The binder, an 86-residue helical minibinder, covers a long stretch of the HTH-type transcriptional repressor RghR. This surface runs from polar helices and a positively charged loop to a patch of hydrophobic side chains edged with acidic ones.

Target sequence: MSELGVFIKEKRALREFSIRKLAELAGISHTEVKRIEDGVRKQPSPQVLRAIAEALNVPYDDIMTAAGYIDTPANMIVAAKIKDADDLTDEEILKVEDYINYIKSQRK

Starting binder: SEAERIVKKLESMLDELEDQKREVEELIEEGEIEEARLDAKSFRENIDFLKSYKRVGKVFLKRRGEFDEEIARIFEELQERLDAVQ

The predicted pose of the binder on its target:
């Protein structure tokens, strides 16, 4: 059972939502919700995760942490809603990585 | 290595997309048109995510000197699979 799947199932149970009810509220297929809960979909898109977080009324940062998206610059760039990563130049992508690394180097 | 990690994630994401495409096709054949439409929407969103991850990963590997001929060949093969699944 993945950490993300456990997180979603637990929060869904607190709301007393069925898988189909959560899917309806999030505007996604119930099959996709089940794939995510069961750990079959390991890397759901940020759009799907945001929709689920809104439906469950949980912070986006919490679901992204449960998905394991916080720990690497590549994951952080894509997960931080760089909607148009295709619109960024290679140089701009590298600057974002440098900024993330700079922030990490300032931690004590 | 970072190249091995990124390639493994891309391959996993493609495997999942290929499975999802078959599931959408099965839903259509079963007459479950509304569920098929919703599943196809998330499928498109998952494809867009993979494209972004692949591009960002390539940029990071080039910075690290890990985008050699072997990795480049793997990325071309992944692109062919991505084109075929779309």
């Amino acid at each position: 059972m993945s950490e993300l799947g456990v997180f979603i199932k637990e929060k869904r149970a607190l709301r007393e939502f069925s898988i189909r009810k959560l899917a309806e509220l999030a505007g996604i297929s119930h099959t996709e919700v089940k794939r995510i809960e069961d750990g079959v979909r390991k890397q759901p898109s940020p759009q799907v995760l945001r929709a689920i977080a809104e439906a469950l009324n949980v912070p986006y940062d919490d679901i992204m942490t449960a998905a394991g998206y916080i720990d690497t610059p590549a994951n952080m760039i894509v997960a931080a809603k760089i909607k148009d990563a295709d619109d960024l130049t290679d140089e701009e992508i590298l600057k974002v990585e440098d900024y993330i690394n700079y922030i990490k180097s300032q931690r004590k | 290595s970072e190249a091995e990690r990124i390639v493994k994630k891309l391959e996993s994401m493609l495997d999942e997309l290929e499975d999802q495409k078959r599931e959408v096709e099965e839903l259509i054949e079963e007459g479950e048109i509304e569920e098929a439409r919703l599943d196809a929407k998330s499928f498109r969103e998952n494809i867009d995510f993979l494209k972004s991850y692949k591009r960002v990963g390539k940029v990071f590997l080039k910075r690290r000197g890990e985008f050699d001929e072997e990795i480049a060949r793997i990325f071309e093969e992944l692109q062919e699979r991505l084109d075929a699944v779309q």

All structures and binding outcomes here come from computation, and none is measured. The starting binder is the first lead, and replacements always refer to binder residues.

## Design 1: L38Y and V56F

In simulations, the L38Y/V56F variant binds less favorably than the current lead. In helix 2, L38 rests against target I28 and S29, and V56 against target A74, I77 and I93. The variant cannot be placed reliably. Aromatic rings may crowd these sites, but neither replacement is tested alone.

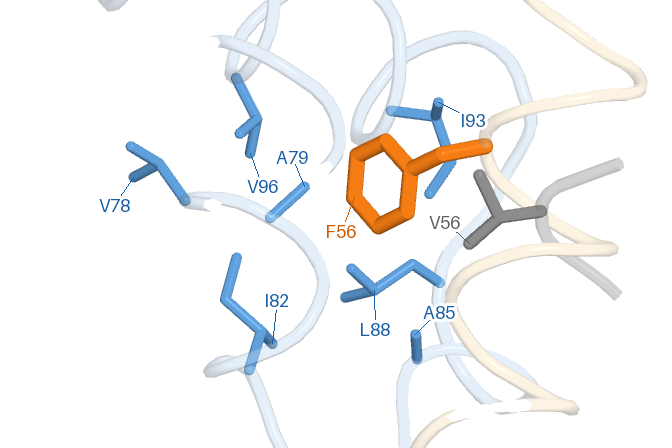
V56F near target A79, I82 and I93, with the old side chain gray, the new one orange and target residues blue. Here and below, any dashes link polar atoms that lie close in one sampled model; the discussion ignores those that don't recur across predictions.

## Design 2: E16R and N46A

E16R with N46A makes predicted binding much weaker. E16, in helix 1, forms a salt bridge with target R41 and a hydrogen bond to the target's K42 backbone. N46, in helix 2, hydrogen-bonds to target E32 and S45. No dependable complex emerges. Arginine probably repels the basic loop, and alanine cannot make those side-chain bonds.

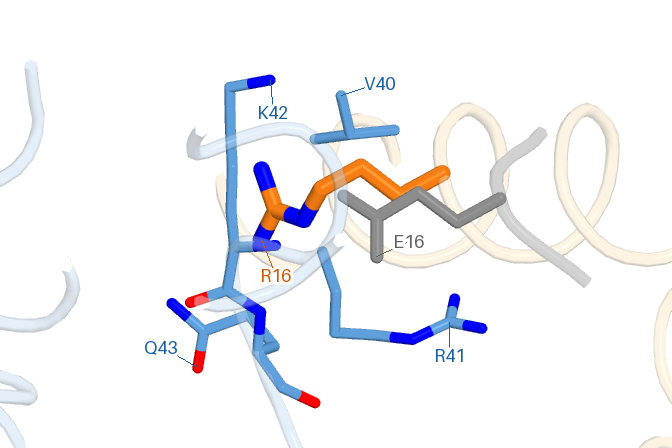
E16R, laid onto the earlier pose, beside target R41, K42 and Q43.

## Design 3: L38I

The L38I variant has predicted affinity similar to the current lead's. Isoleucine touches target I28 and S29 just as leucine does, so either shape seems to fit. Binder E35 loses contact with target H30 at no evident cost.

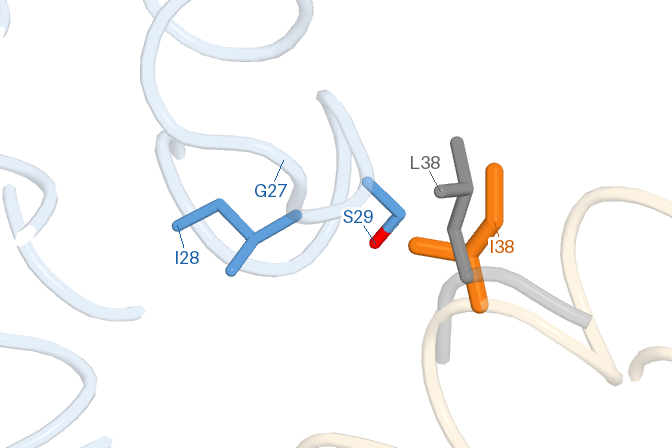
L38I beside target G27, I28 and S29.

## Design 4: E16Y and D39K

The computed verdict on E16Y with D39K is reduced binding. The lead pairs E16 with target R41, and D39 in helix 2 with target R35. The variant's position is uncertain, but it removes both acids and may put a lysine near an arginine, a plausible source of repulsion.

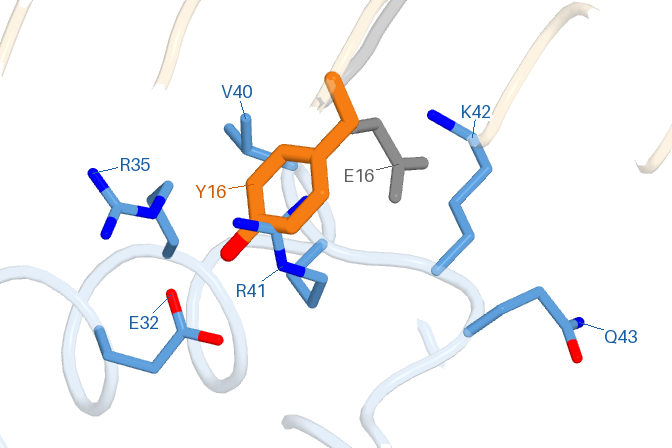
E16Y, laid onto the earlier pose, near target R41, K42 and Q43.

## Design 5: R5K and E16D

With R5K and E16D, the binder is predicted to bind much more readily. Position 5, in helix 1, only grazes the target before and after. D16 gives up the salt bridge to target R41, which binder D19 takes over, and hydrogen-bonds to the backbone of target Q43 as well as K42. The shorter acid may fit this loop better, though the replacements are not separated. Both carry forward into the new lead.

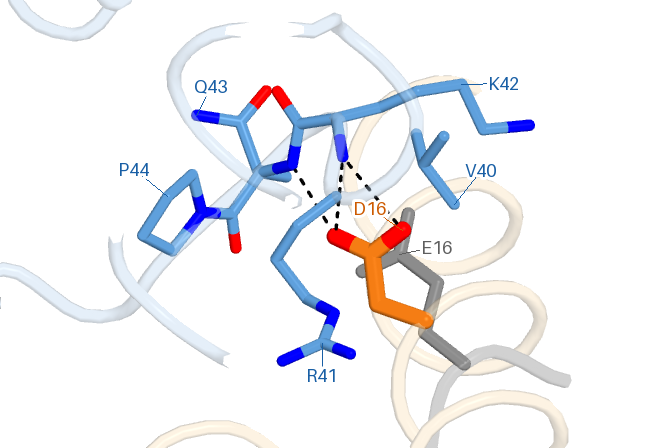
E16D against target R41, K42 and Q43.

## Design 6: E2Q and Y53R

In the modelled complex, E2Q/Y53R binds less favorably than the current lead. Q2, in helix 1, loses the contact E2 has with target T72. In helix 2, Y53 hydrogen-bonds to target N75 and leans on V78, whereas R53 meets target Y69 instead. Losing the ring may contribute.

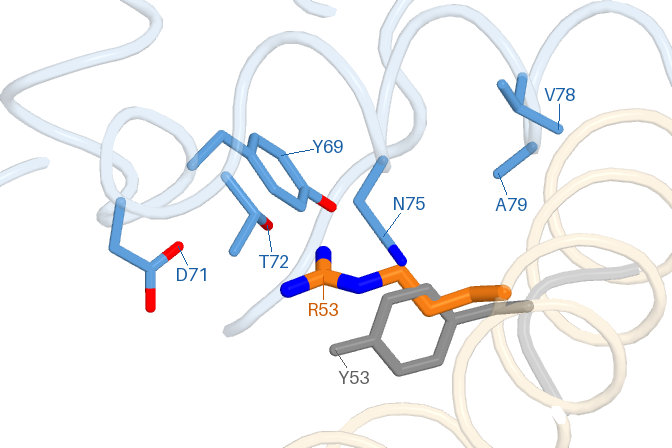
Y53R among target Y69, N75 and V78.

## Design 7: F60T

F60T makes predicted binding weaker. F60, in helix 2, covers target P73, A74 and E97, while the smaller threonine makes no lasting contact. Binder V56 and V59 also lose their hold on target I93 and L94, respectively, suggesting a looser hydrophobic patch.

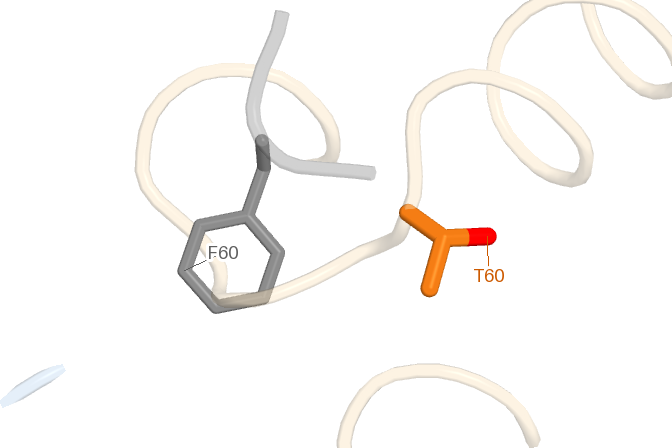
F60T, with the old binder laid onto the new pose and no target residue close enough to draw.

## Design 8: E35Q and F60L

For E35Q/F60L, computed affinity is similar to the current lead's. Q35, in helix 2, keeps the contacts with target S29 and H30 and adds a hydrogen bond to H30, so charge seems dispensable here. L60 reaches target A74, I77, I93 and E97, apparently standing in for the ring.

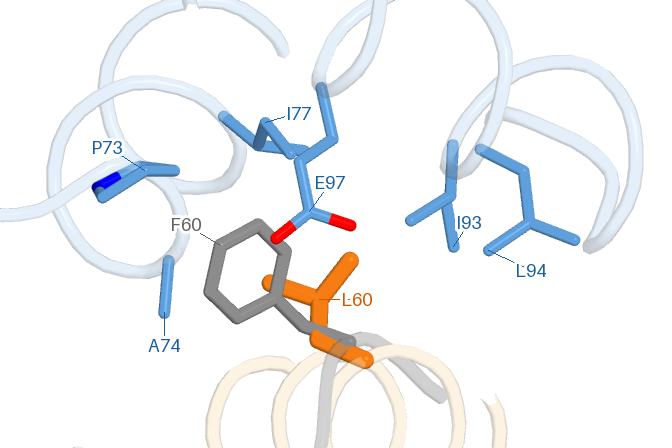
F60L among target A74, I77, I93 and E97.

## Design 9: E23D and R63I

The prediction for E23D with R63I is unchanged binding. D23, in helix 1, retains the salt bridges to target R35 and R41. I63, in helix 2, still touches target L94 but forfeits the bridges to E97 and D98. Those may be worth little, or a new pairing of binder D39 with target R41 may compensate.

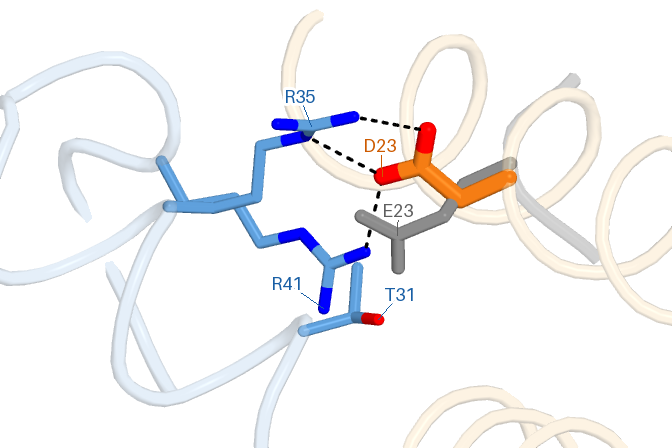
E23D beside target T31, R35 and R41.

## Design 10: D16E and V85I

Carrying D16E and V85I, the binder is expected to bind much less readily. Position 85, in helix 3, stays off the target. E16 regains its bridge to target R41 but loses the bond to the Q43 backbone, and binder D19 lets go of R41. This mirrors design 5 and supports a preference for aspartate, although V85I could contribute.

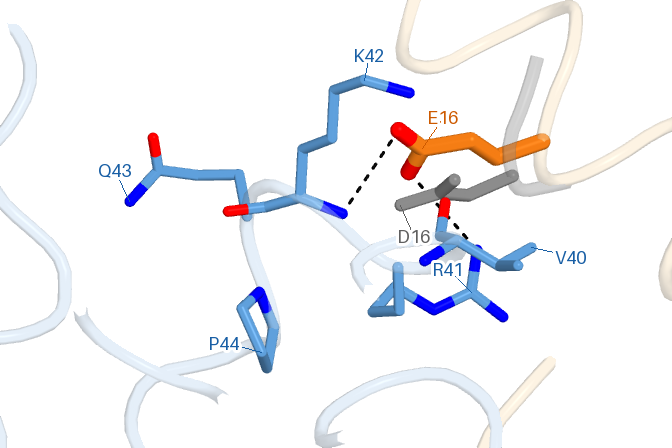
D16E against target R41, K42 and Q43.

## Design 11: D15L and E45K

In simulations, D15L/E45K binds about as favorably as the current lead. L15, in helix 1, drops the salt bridge to target K42. K45, in helix 2, only brushes target Q47, which E45 lies against. Both original contacts appear expendable.

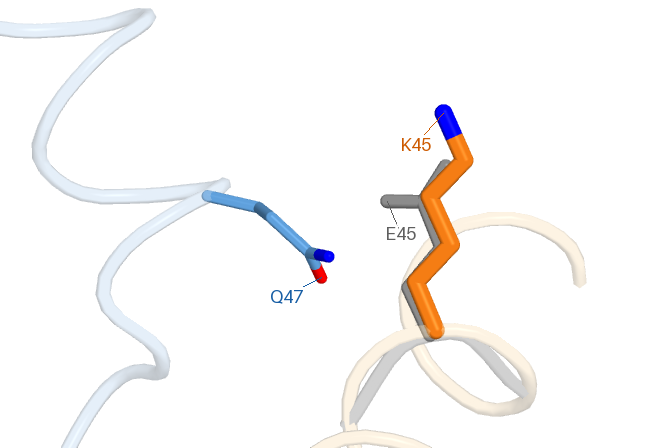
E45K beside target Q47.

## Design 12: Y53F and F60T

Y53F with F60T makes predicted binding stronger. Without the hydroxyl, position 53 trades target N75 and V78 for T72, M76 and A80. T60 now touches target M76 and hydrogen-bonds to E97. Since F60T alone is unfavorable, the gain likely comes from F53 or from the pair settling around M76 together. Both replacements join the lead.

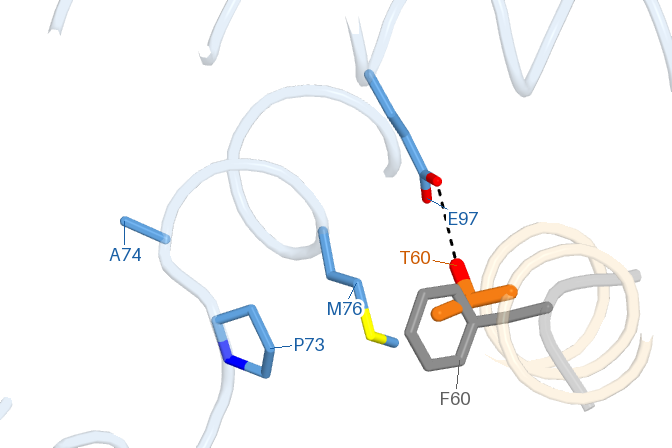
F60T near target P73, A74, M76 and E97.

## Design 13: Q20A

The Q20A variant has higher predicted affinity than the current lead. Q20, in helix 1, only skims target E32 and R41, and alanine stays loosely near R41. Binder D39 regains its salt bridge to target R35, though some contacts nearby disappear. Trimming an underused side chain may let the charges pair better. Q20A carries forward.

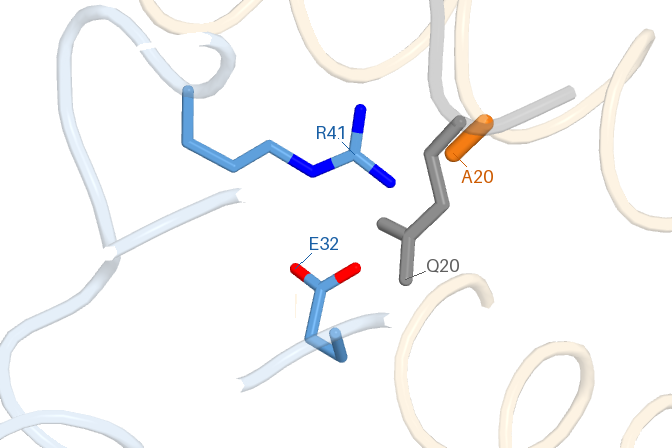
Q20A near target E32 and R41.

## Design 14: S12D and D39S

The modelled verdict on S12D with D39S is reduced binding. Position 12, in helix 1, touches target K42 either way. S39 loses the hydrogen bond to target S29 and the bridge to R35. Binder D19 picks up target R35 and R41, but this apparently does not make up the loss.

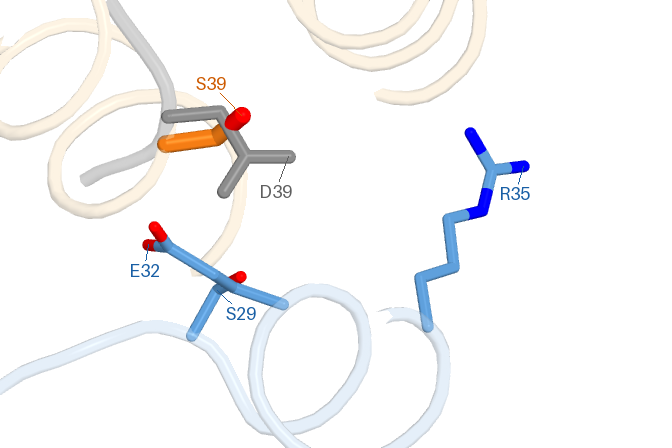
D39S near target S29, E32 and R35.

## Design 15: E2M and D39S

Given E2M and D39S, the binder is predicted to bind much less readily. E2 is marginally in reach of target D71 and P73, while M2 holds no contact. S39 again lacks the aspartate's bonds. The binder shifts, and its K5 and K9 lose their interactions with target D71.

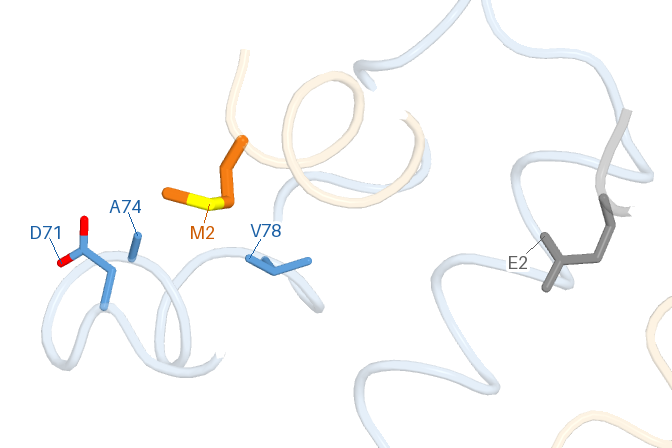
E2M near target D71, A74 and V78, with the old binder laid onto the new pose.

## Design 16: E2M

In simulations, E2M alone binds about as favorably as the current lead. M2 lies against target P73, and the salt bridge to target D71 passes from binder K9 to K5. This points to D39S, alone or in combination, as the problem in design 15.

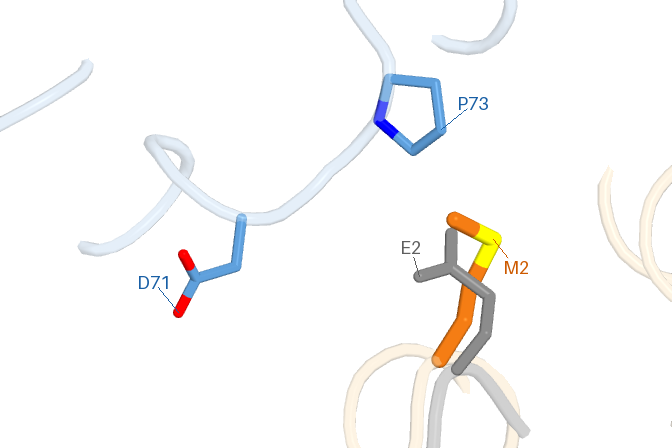
E2M beside target D71 and P73.

## Design 17: E11T and K54L

E11T with K54L makes computed binding weaker. Neither position, in helices 1 and 2 respectively, holds onto the target before or after. Small changes occur elsewhere, including loss of the bond from binder K9 to target T72, but the contacts offer no clear explanation.

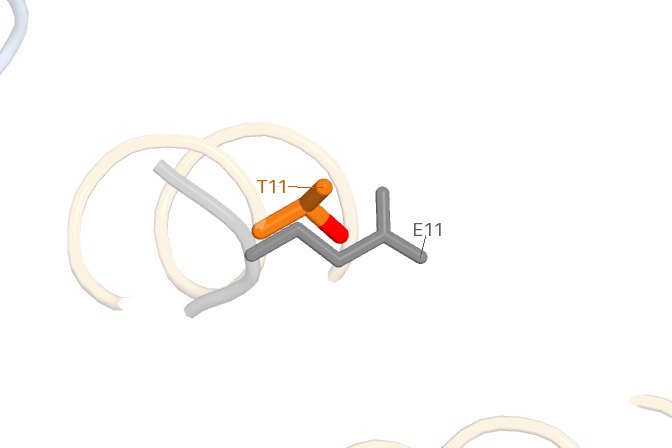
E11T, with no target residue close enough to draw.

## Design 18: L14A and I71V

Predicted affinity for L14A/I71V is lower than the current lead's. Both positions, in helices 1 and 3, are away from the target, and the contacts do not account for the result. Smaller hydrophobic side chains might weaken the binder's own core.

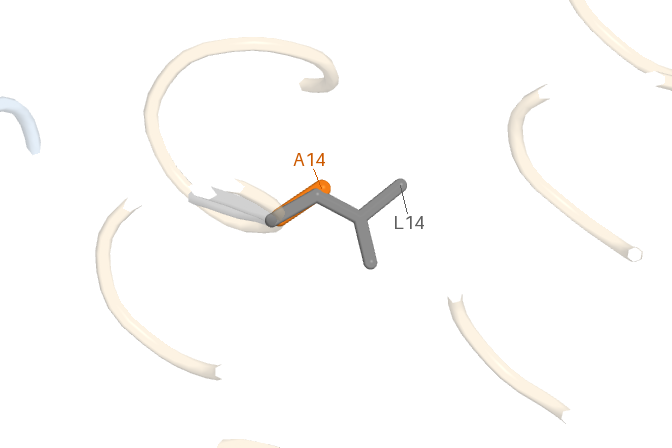
L14A, with no target residue close enough to draw.

## Design 19: F49L

The computed verdict on F49L is greatly reduced binding. F49, in helix 2, sits against target P46 and A80. Leucine touches both and adds S45, yet binder K5 and K9 lose contacts around target G68 and D71. The broad ring may set how the whole binder sits.

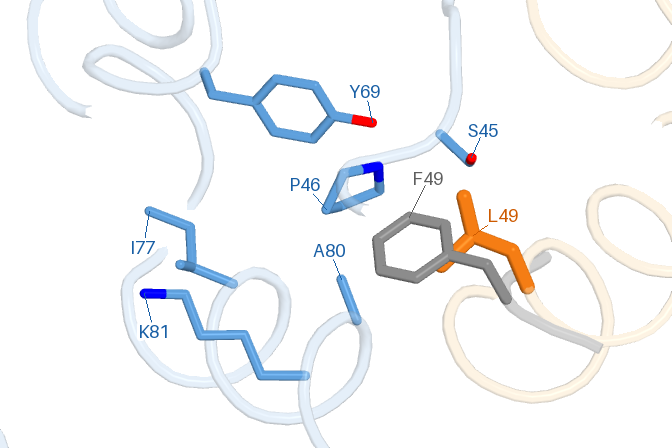
F49L among target S45, P46, Y69 and A80.

## What the predictions favor

The best binder overall is design 13, which carries R5K, E16D, Q20A, Y53F and F60T. It has a confidently modelled interface and is predicted to bind far better than the start.

Final binder: SEAEKIVKKLESMLDDLEDAKREVEELIEEGEIEEARLDAKSFRENIDFLKSFKRVGKVTLKRRGEFDEEIARIFEELQERLDAVQ

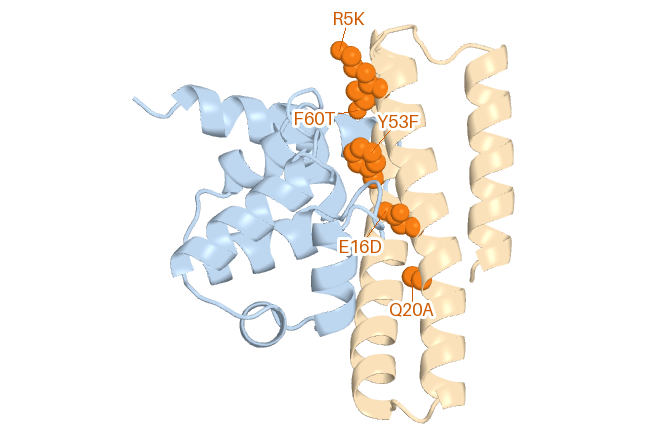
The final complex, with the target pale blue, the binder pale orange and side chains that differ from the start as orange spheres.

Along the target's basic stretch, the predictions favor acids: aspartate at binder position 16 for the K42 and Q43 backbone, aspartate at 39 for S29 and R35, and either acid at 23 for R35 and R41. Alanine suits position 20 nearby. Further along, binder K9 engages target G68, D71 and T72, though it is never varied.

On the hydrophobic side, they favor phenylalanine at binder positions 49 and 53, against target P46, M76 and A80, while binder V56 and V59 cover target I93 and L94. Position 60 depends on context: a large hydrophobic residue suits it alongside Y53, and threonine works alongside F53.

The clearest things to avoid are leucine at 49 and threonine at 60 while Y53 remains. Paired replacements also argue against removing the acids at 16 or 39, lengthening D16, placing aromatic rings at 38 and 56 together, and trimming hydrophobic residues away from the interface.